# Reshaping a nanobody against a WYL domain-containing protein

The target was a WYL domain-containing protein from Oscillospiraceae, possibly a single domain of it.

Target sequence: MSIRAKGRRRIIVGEKTYLWYVALDADSPYRMLHILSEDKRLILSCPLRIQPAYAISKGRLFQGKATNGCWNRYVLPFAIPDEISPKFVEKLILWATLEHNASPVHSSDAPV

Starting nanobody: EVQLVESGGGLVQAGGSLRLSCVASGIDLEYAFMAWYRQPPGNERDWVATIFGDGTKYADSVKGRFTVSRDNAKNTLYLQMNSLEPEDTATYYCWDLDNDIWGQGTLVTVSS

A model of the two together, with the target as the first chain:
């Protein structure tokens, strides 16, 4: 229902369903965009209105790679708009789920 | 402005291979967030694959059979389709996510 799900929205991207919402973070002066997959393997948070734009991955999966579940930061290759739309959320999810074919680690993946 | 033109569709027997092309103008594919979609007869468009930078992602139904790639010198996006099945019959479209531009589509028919 609405209170616990208040501000949380569902979006289908590719073949999977995600939840997303924007909330004020108690530990930060920034509003945060939060995204999580239904299986909770992808958990992403983006502070809004900061430079450089980055995403924090807290899940066990990011861009096709298993991660340690610690908070890992990734600089976004695109800007975060002032108002968050479903189209931007779709773009961010697609970016976060891209897989790199058997390539060596590049700089954005090094600190995994 | 931005134009996308698909080609390479046709009739092919099951088990066969086909390579689709998407020639772009008005954008530089090297830096574009691009996808392939397909629309089976009488159905909605289904996501097939996404490419951005050196990252790719595939729908489960085509993983291992289809490969998306890009030739930056020709500003052309490709979809290599192997081990084709009758269920792959559809009109195939390339899509520029940021500009929300679609090509005209190219029809692929896979016969048994």
């Amino acid at each position: 229902m609405s209170i616990r799900a208040k501000g949380r929205r569902r979006i289908i991207v590719g073949e999977k369903t995600y939840l997303w919402y924007v909330a004020l973070d108690a530990d930060s002066p920034y509003r945060m965009l939060h995204i999580l997959s239904e299986d909770k393997r992808l958990i992403l948070s983006c502070p809004l209105r900061i430079q450089p734009a980055y995403a924090i991955s807290k899940g066990r999966l990011f861009q096709g790679k298993a991660t340690n579940g610690c908070w890992n930061r990734y600089v976004l290759p695109f800007a975060i708009p002032d108002e968050i739309s479903p189209k931007f959320v779709e773009k961010l999810i697609l970016w976060a789920t891209l897989e790199h074919n058997a390539s060596p680690v590049h700089s954005s993946d090094a600190p995994v | 402005e931005v134009q996308l033109v698909e080609s390479g569709g046709g009739l092919v027997q099951a088990g066969g291979s086909l390579r689709l092309s998407c020639v772009a103008s008005g954008i530089d594919l090297e830096y574009a967030f691009m996808a392939w979609y397909r629309q089976p007869p009488g159905n909605e468009r289904d996501w097939v694959a996404t490419i951005f930078g050196d990252g790719t992602k595939y729908a489960d139904s085509v993983k291992g059979r289809f490969t998306v790639s890009r030739d930056n010198a020709k500003n052309t996006l490709y979809l290599q389709m192997n081990s084709l099945e009758p269920e792959d019959t559809a009109t195939y479209y390339c899509w520029d996510l940021d500009n929300d531009i679609w090509g005209q589509g190219t029809l692929v028919t896979v016969s048994s």

Numbering runs sequentially along each chain, not by an antibody scheme. Every structure and outcome here was predicted by a model, not measured at the bench.

The nanobody sat against a target helix and its neighbouring loops. Its Phe33, in CDR1, lay on target Lys91, Leu94 and Trp95. From CDR2, Thr50 and Phe52 met target Leu98, while Asp54, Thr56 and Lys57 engaged the loop carrying Glu99 and His100. From CDR3, Leu97 rested on target Lys91 and Asp98 paired with its charge. Framework Trp47 and Asp60 reached target Glu15.

Each variant was built on the running best and compared with it. All mutations were in the nanobody, and only improvements were carried forward.

## 1. p.Phe33Val and p.Gly55Val

Swapped into the starting design, these mutations severely impaired predicted binding. Phe33 had covered target Lys91, Leu94 and Trp95, and Gly55 had grazed the following loop. The variant had no reliable placement, so neither the lost ring nor the crowded turn could be singled out.

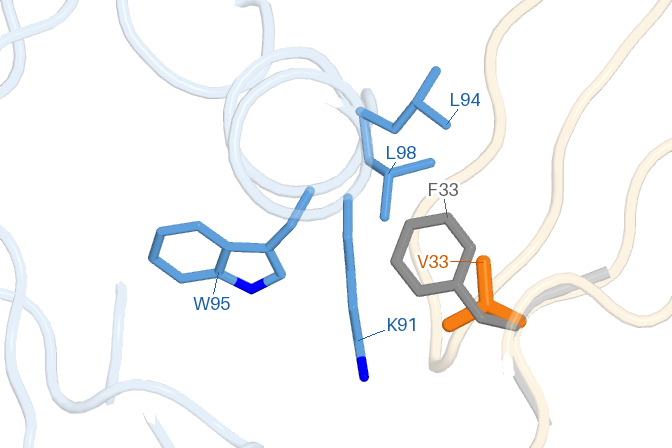
The p.Phe33Val site, overlaid on the earlier pose, with the old side chain gray, the new one orange, and target Lys91, Leu94, Trp95 and Leu98 blue. The close-ups each come from a single predicted structure, whose polar contacts are dashed; a bond that most other predictions lack is treated as absent in the text.

## 2. p.Thr50Ser and p.Phe52Tyr

This pair left the modelled complex about as stable as before. Tyr52 kept the phenylalanine's contacts with target Pro77, Trp95 and Leu98. The smaller Ser50 only brushed Leu94 and Leu98, and binder Asp54 stopped leaning on target His100. Keeping an aromatic ring probably preserved the essential packing.

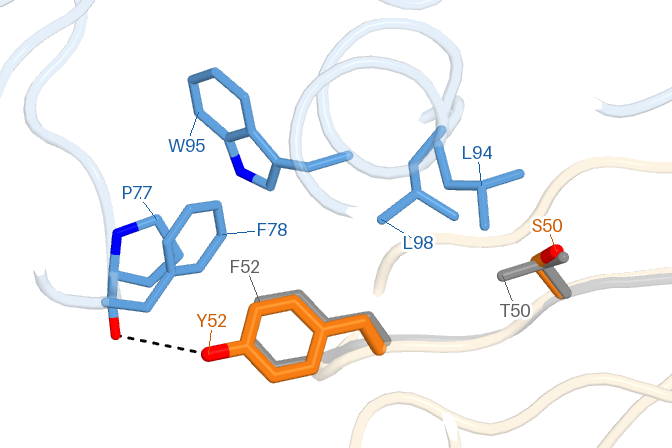
The p.Phe52Tyr and p.Thr50Ser sites beside target Pro77, Leu94, Trp95 and Leu98.

## 3. p.Thr50Leu and p.Gly55Asn

Under these mutations, predicted affinity fell sharply. Thr50 had rested on target Leu98, with Gly55 close by. Both replacements were larger and may have crowded that area, but the docking was too uncertain to tell.

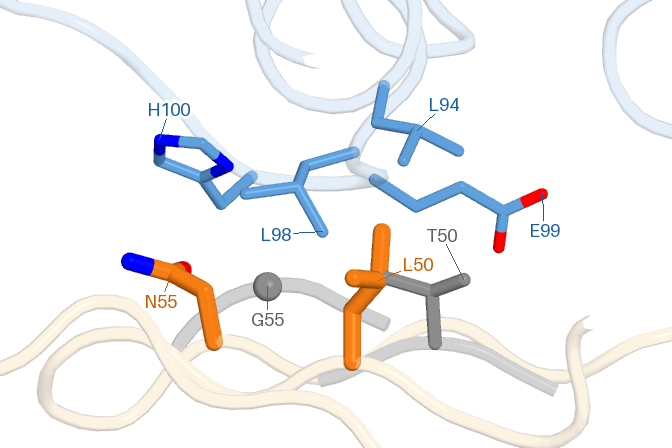
The p.Gly55Asn and p.Thr50Leu sites with target Leu94, Leu98, Glu99 and His100.

## 4. p.Gly55Pro and p.Asp98Ser

Introduced together, these changes greatly weakened predicted binding. No dependable pose emerged. Serine lacked the charge that had paired Asp98 with target Lys91, and proline may have strained the CDR2 turn.

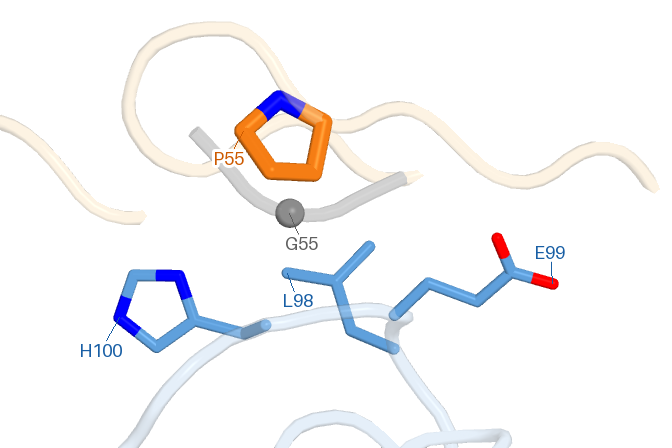
The p.Gly55Pro site near target Leu98, Glu99 and His100.

## 5. p.Ala59Arg and p.Asp100Tyr

These mutations stabilized the modelled complex, and the variant became the running best. Ala59 had scarcely reached target Glu15, whereas Arg59 lay against it and formed a salt bridge, perhaps offsetting the nearby negative charge of binder Asp60. Where Asp100 had only grazed target Lys87, Tyr100 packed along it and hydrogen-bonded to the Phe88 backbone.

Binder Leu97 also gained target Glu90 and Leu94, although Asp54 and Lys57 in CDR2 lost some packing. Either mutation, or both, could have supplied the benefit.

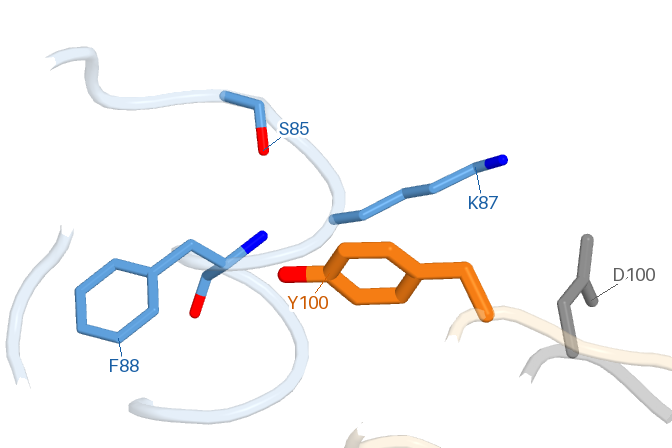
The p.Asp100Tyr site with target Ser85, Lys87 and Phe88.

## 6. p.Asp54Asn and p.Arg59Tyr

With this pair, computed affinity dropped steeply. The nanobody adopted a different pose, in which neither new residue held a steady contact. Asp54's hydrogen bond to target His100 and Arg59's salt bridge to target Glu15 were both gone, suggesting that at least one had helped set the orientation.

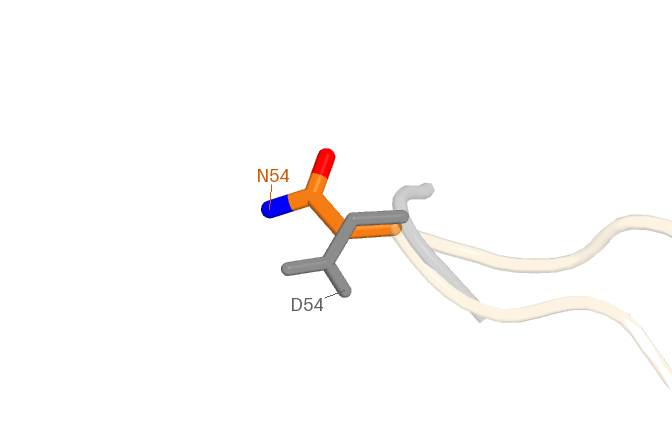
The p.Asp54Asn site, with the old binder overlaid on the new pose and no target residue near enough to draw.

## 7. p.Thr56Ser and p.Arg59Tyr

Placed in the running best, these mutations badly impaired predicted binding, leaving no trustworthy pose. Thr56 had bonded to target Glu99 backbone to backbone, which serine could in principle also do. Losing the arginine's charge opposite target Glu15 therefore seemed the likelier cause.

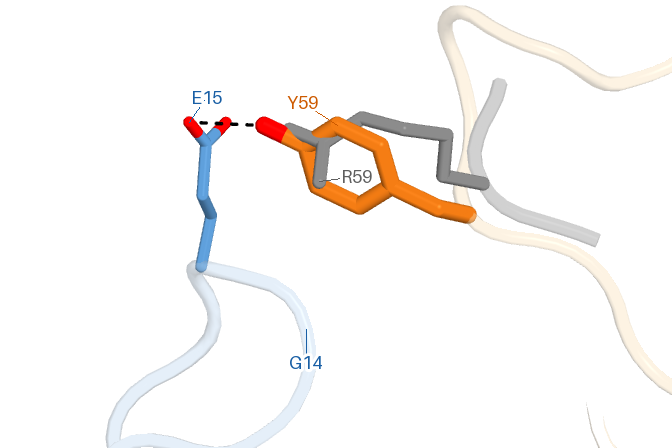
The p.Arg59Tyr site beside target Gly14 and Glu15.

## 8. p.Thr50Val and p.Lys57Arg

The outcome was a much less stable predicted complex. Val50 kept target Leu98 and added Leu94. Arg57 abandoned the lysine's salt bridge with target Glu99 to hydrogen-bond to Thr97 and lie against Leu98. Binder Trp47 and Leu97 lost their packing on target Glu15 and Glu90, respectively. These mixed changes did not clearly explain so large a loss.

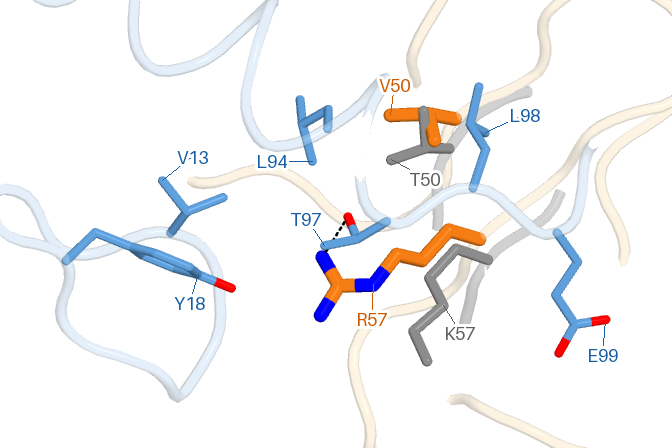
The p.Lys57Arg and p.Thr50Val sites with target Leu94, Thr97, Leu98 and Glu99.

## 9. p.Thr50Phe and p.Arg59Ser

Under these mutations, expected affinity went far down. Phe50 met target Leu94 instead of Leu98, and Ser59 hardly reached target Glu15. Binder Lys57 also released target Glu99, and binder Tyr37 lost a hydrogen bond to target Glu90. Two missing salt bridges plausibly outweighed a new backbone hydrogen bond between binder Asp98 and target Lys87.

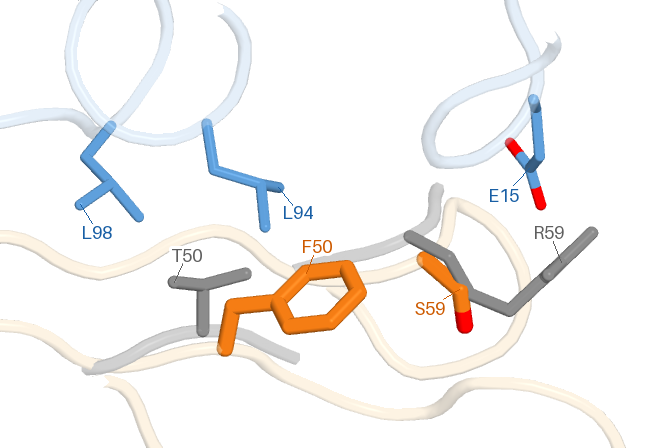
The p.Thr50Phe and p.Arg59Ser sites with target Glu15, Leu94 and Leu98.

## 10. p.Asp28Thr and p.Gly55Ser

Swapped into the running best, these mutations boosted predicted binding, and both were kept. Where glycine had merely skimmed the target loop, Ser55 hydrogen-bonded to the Glu99 backbone and to His100, also resting against the histidine. Binder Thr56 and Lys57 gave up their bonds to target Glu99, while binder Phe33 and Lys57 gained target Leu98.

Position 28 made no steady contact before or after, so the serine was the likelier contributor, though it was never tested alone.

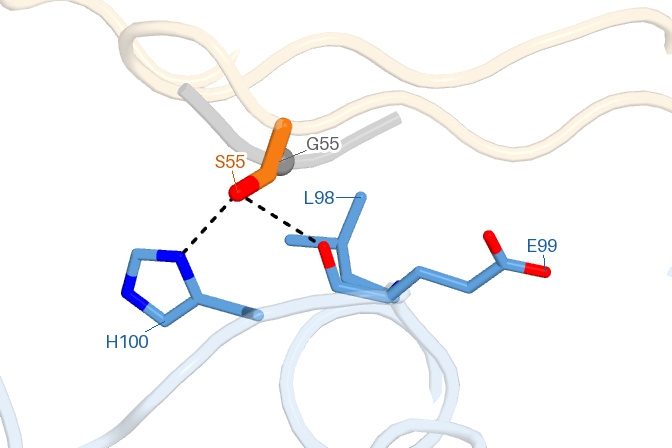
The p.Gly55Ser site beside target Leu98, Glu99 and His100.

## 11. p.Arg59Ala and p.Tyr100Asp

Restoring these two starting residues strongly destabilized the modelled complex. Ala59 lost the arginine's hold on target Glu15, and binder Trp47 slipped off it too. Asp100 formed a salt bridge with target Lys87, but the binder's own Trp95 lost that lysine and traded its hydrogen bond to target Glu90 for simple packing. The new charge pair apparently could not compensate.

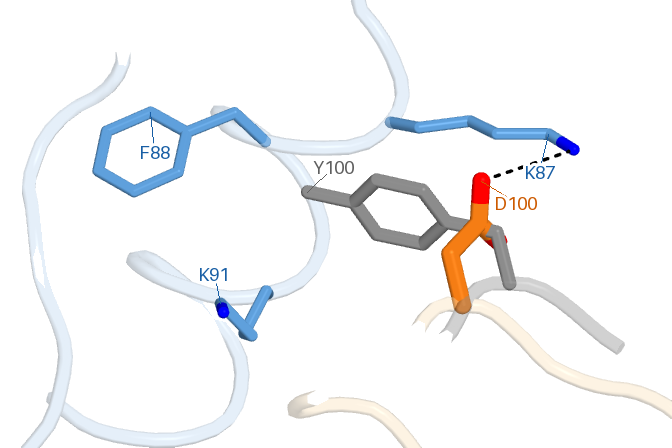
The p.Tyr100Asp site with target Lys87, Phe88 and Lys91.

## 12. p.Arg59Glu and p.Asp98Asn

With these mutations, predicted affinity plunged, and no convincing placement remained. Both removed the basis of a salt bridge: Glu59 would face target Glu15 with a like charge, and Asn98 offered none to target Lys91.

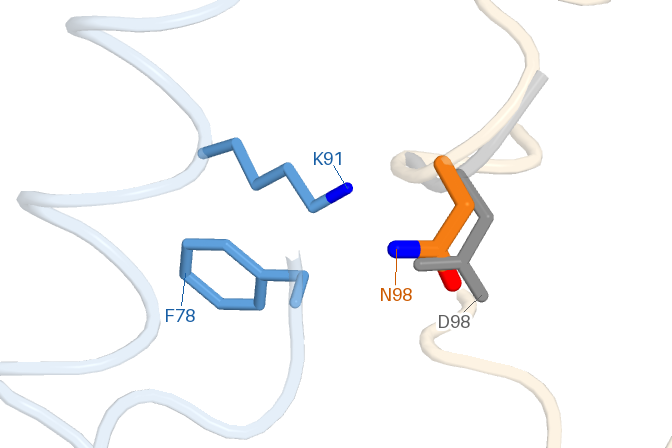
The p.Asp98Asn site, overlaid on the earlier pose, with target Phe78 and Lys91.

## 13. p.Phe52Trp and p.Tyr100Phe

Put into the running best, this pair did not appreciably alter predicted binding and was set aside. Trp52 kept target Pro77, Leu98 and His100 and added target Trp95, while Phe100 still lay on target Lys87. Binder Thr56 regained its backbone bond to target Glu99, but binder Phe33 lost target Phe78. Both sites seemed to tolerate these aromatic exchanges.

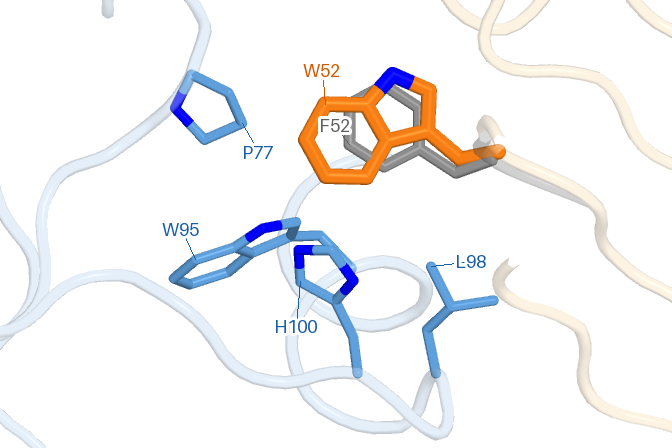
The p.Phe52Trp site among target Pro77, Trp95, Leu98 and His100.

## 14. p.Leu97Ile and p.Tyr100His

The result was a far less stable modelled complex. Ile97 retained target Lys91 and Leu94 but lost Glu90, while the new histidine stayed on Lys87. Binder Trp95 again lost its packing on that lysine and its hydrogen bond to target Glu90. Altered branching or the smaller, more polar ring may have unsettled CDR3.

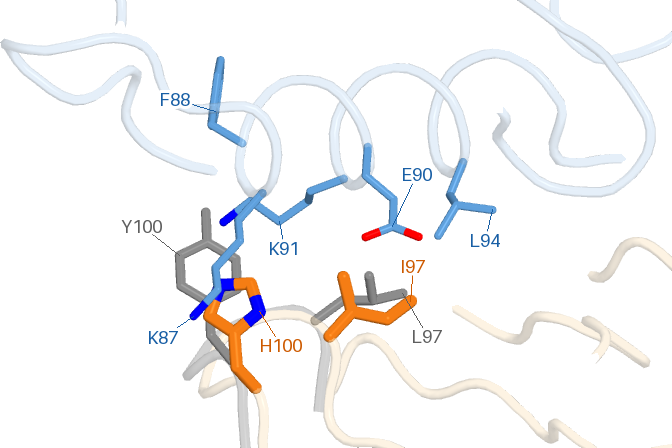
The p.Leu97Ile and p.Tyr100His sites with target Lys87, Glu90, Lys91 and Leu94.

## 15. p.Phe52Leu and p.Tyr100Ile

Under this pair, computed affinity fell heavily. Leu52 reached only target Leu98, giving up Pro77 and His100. Ile100 still touched target Lys87, but target Glu90 lost its hydrogen bond from binder Trp95 and its packing with binder Leu97. Aliphatic chains seemed unable to replace a flat ring at one or both sites.

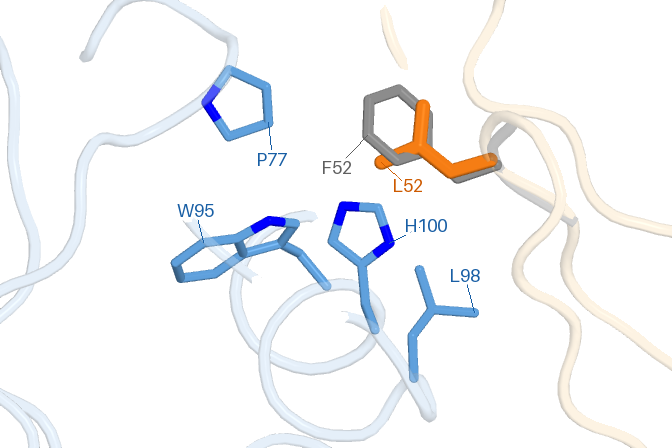
The p.Phe52Leu site among target Pro77, Trp95, Leu98 and His100.

## 16. p.Leu97Phe and p.Tyr100Trp

These substitutions severely impaired predicted binding. Phe97 gained a backbone hydrogen bond with target Lys91 but left Glu90, and Trp100 spread from target Lys87 onto Phe88. Despite some new framework contacts, binder Trp47 lost target Glu15 and binder Trp95 lost its bond to target Glu90. The extra bulk may have shifted the surrounding fit.

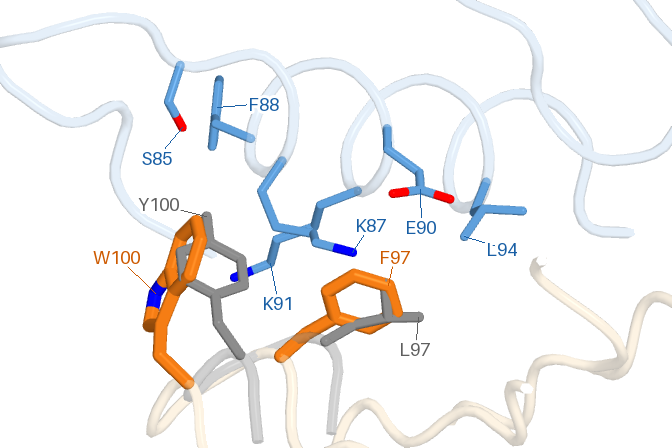
The p.Leu97Phe and p.Tyr100Trp sites with target Lys87, Phe88, Glu90, Lys91 and Leu94.

## 17. p.Phe33Ser and p.Thr50Tyr

This combination greatly destabilized the predicted complex, which had no reliable geometry. Phe33 had by then spanned target Phe78, Lys91, Leu94, Trp95 and Leu98. Serine probably left that surface uncovered, and tyrosine may have been too large for Thr50's place beside target Leu98.

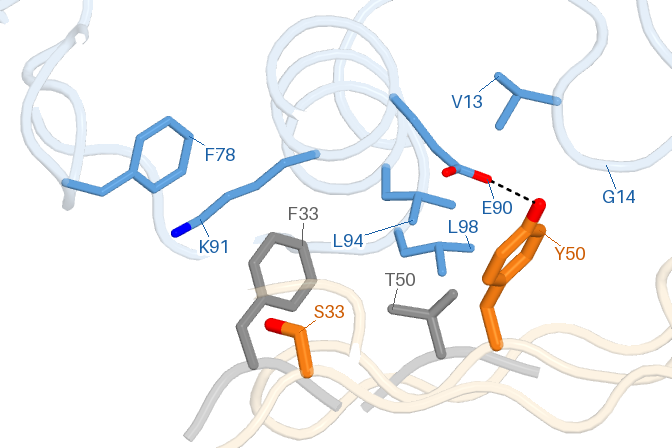
The p.Thr50Tyr and p.Phe33Ser sites with target Phe78, Lys91, Leu94 and Leu98.

## 18. p.Glu30Ser and p.Gly53Gln

Under these mutations, predicted affinity went up, and the variant became the running best. Position 30 made no steady contact in either form, and Gln53 only brushed target His100, where glycine had had no lasting contact. The contacts did not explain the gain.

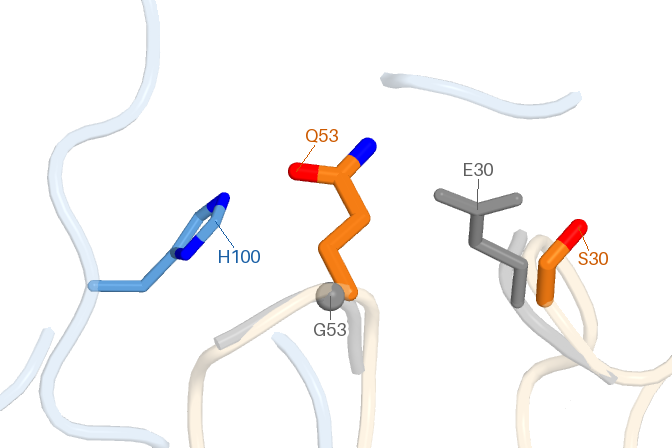
The p.Gly53Gln and p.Glu30Ser sites with target His100.

## The final design and what the target wants

Variant 18 was the best overall, with far better predicted binding than the start. It carried p.Asp28Thr, p.Glu30Ser, p.Gly53Gln, p.Gly55Ser, p.Ala59Arg and p.Asp100Tyr.

Final sequence: EVQLVESGGGLVQAGGSLRLSCVASGITLSYAFMAWYRQPPGNERDWVATIFQDSTKYRDSVKGRFTVSRDNAKNTLYLQMNSLEPEDTATYYCWDLDNYIWGQGTLVTVSS

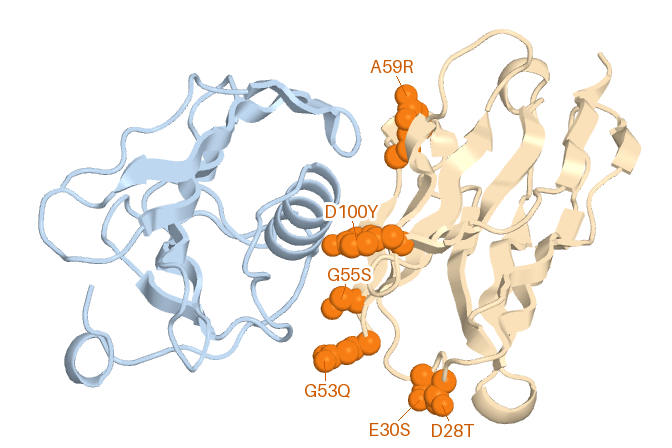
The whole final complex, with the target pale blue, the binder pale orange and side chains that differ from the start as orange spheres.

The predictions favored an aromatic centre, with binder Phe33 and a ring at 52 covering the target patch around Pro77, Leu94, Trp95 and Leu98, beside a small threonine or serine at binder position 50. Around it, they favored Arg59 opposite target Glu15, Asp98 opposite target Lys91, and a small hydrogen-bonding Ser55 at the target's Glu99–His100 loop. In CDR3, the preferred arrangement had leucine at 97, tyrosine or phenylalanine at 100 against target Lys87, and binder Trp95 hydrogen-bonded to target Glu90.

The predictions disfavored variants that removed the binder's rings at 33 or 52, lost the charges at 59 or 98, put larger or more hydrophobic residues in place of Thr50, placed valine, asparagine or proline at 55, or reshaped 97 and 100 together. Because every variant carried two mutations, these preferences for single positions remain inferences.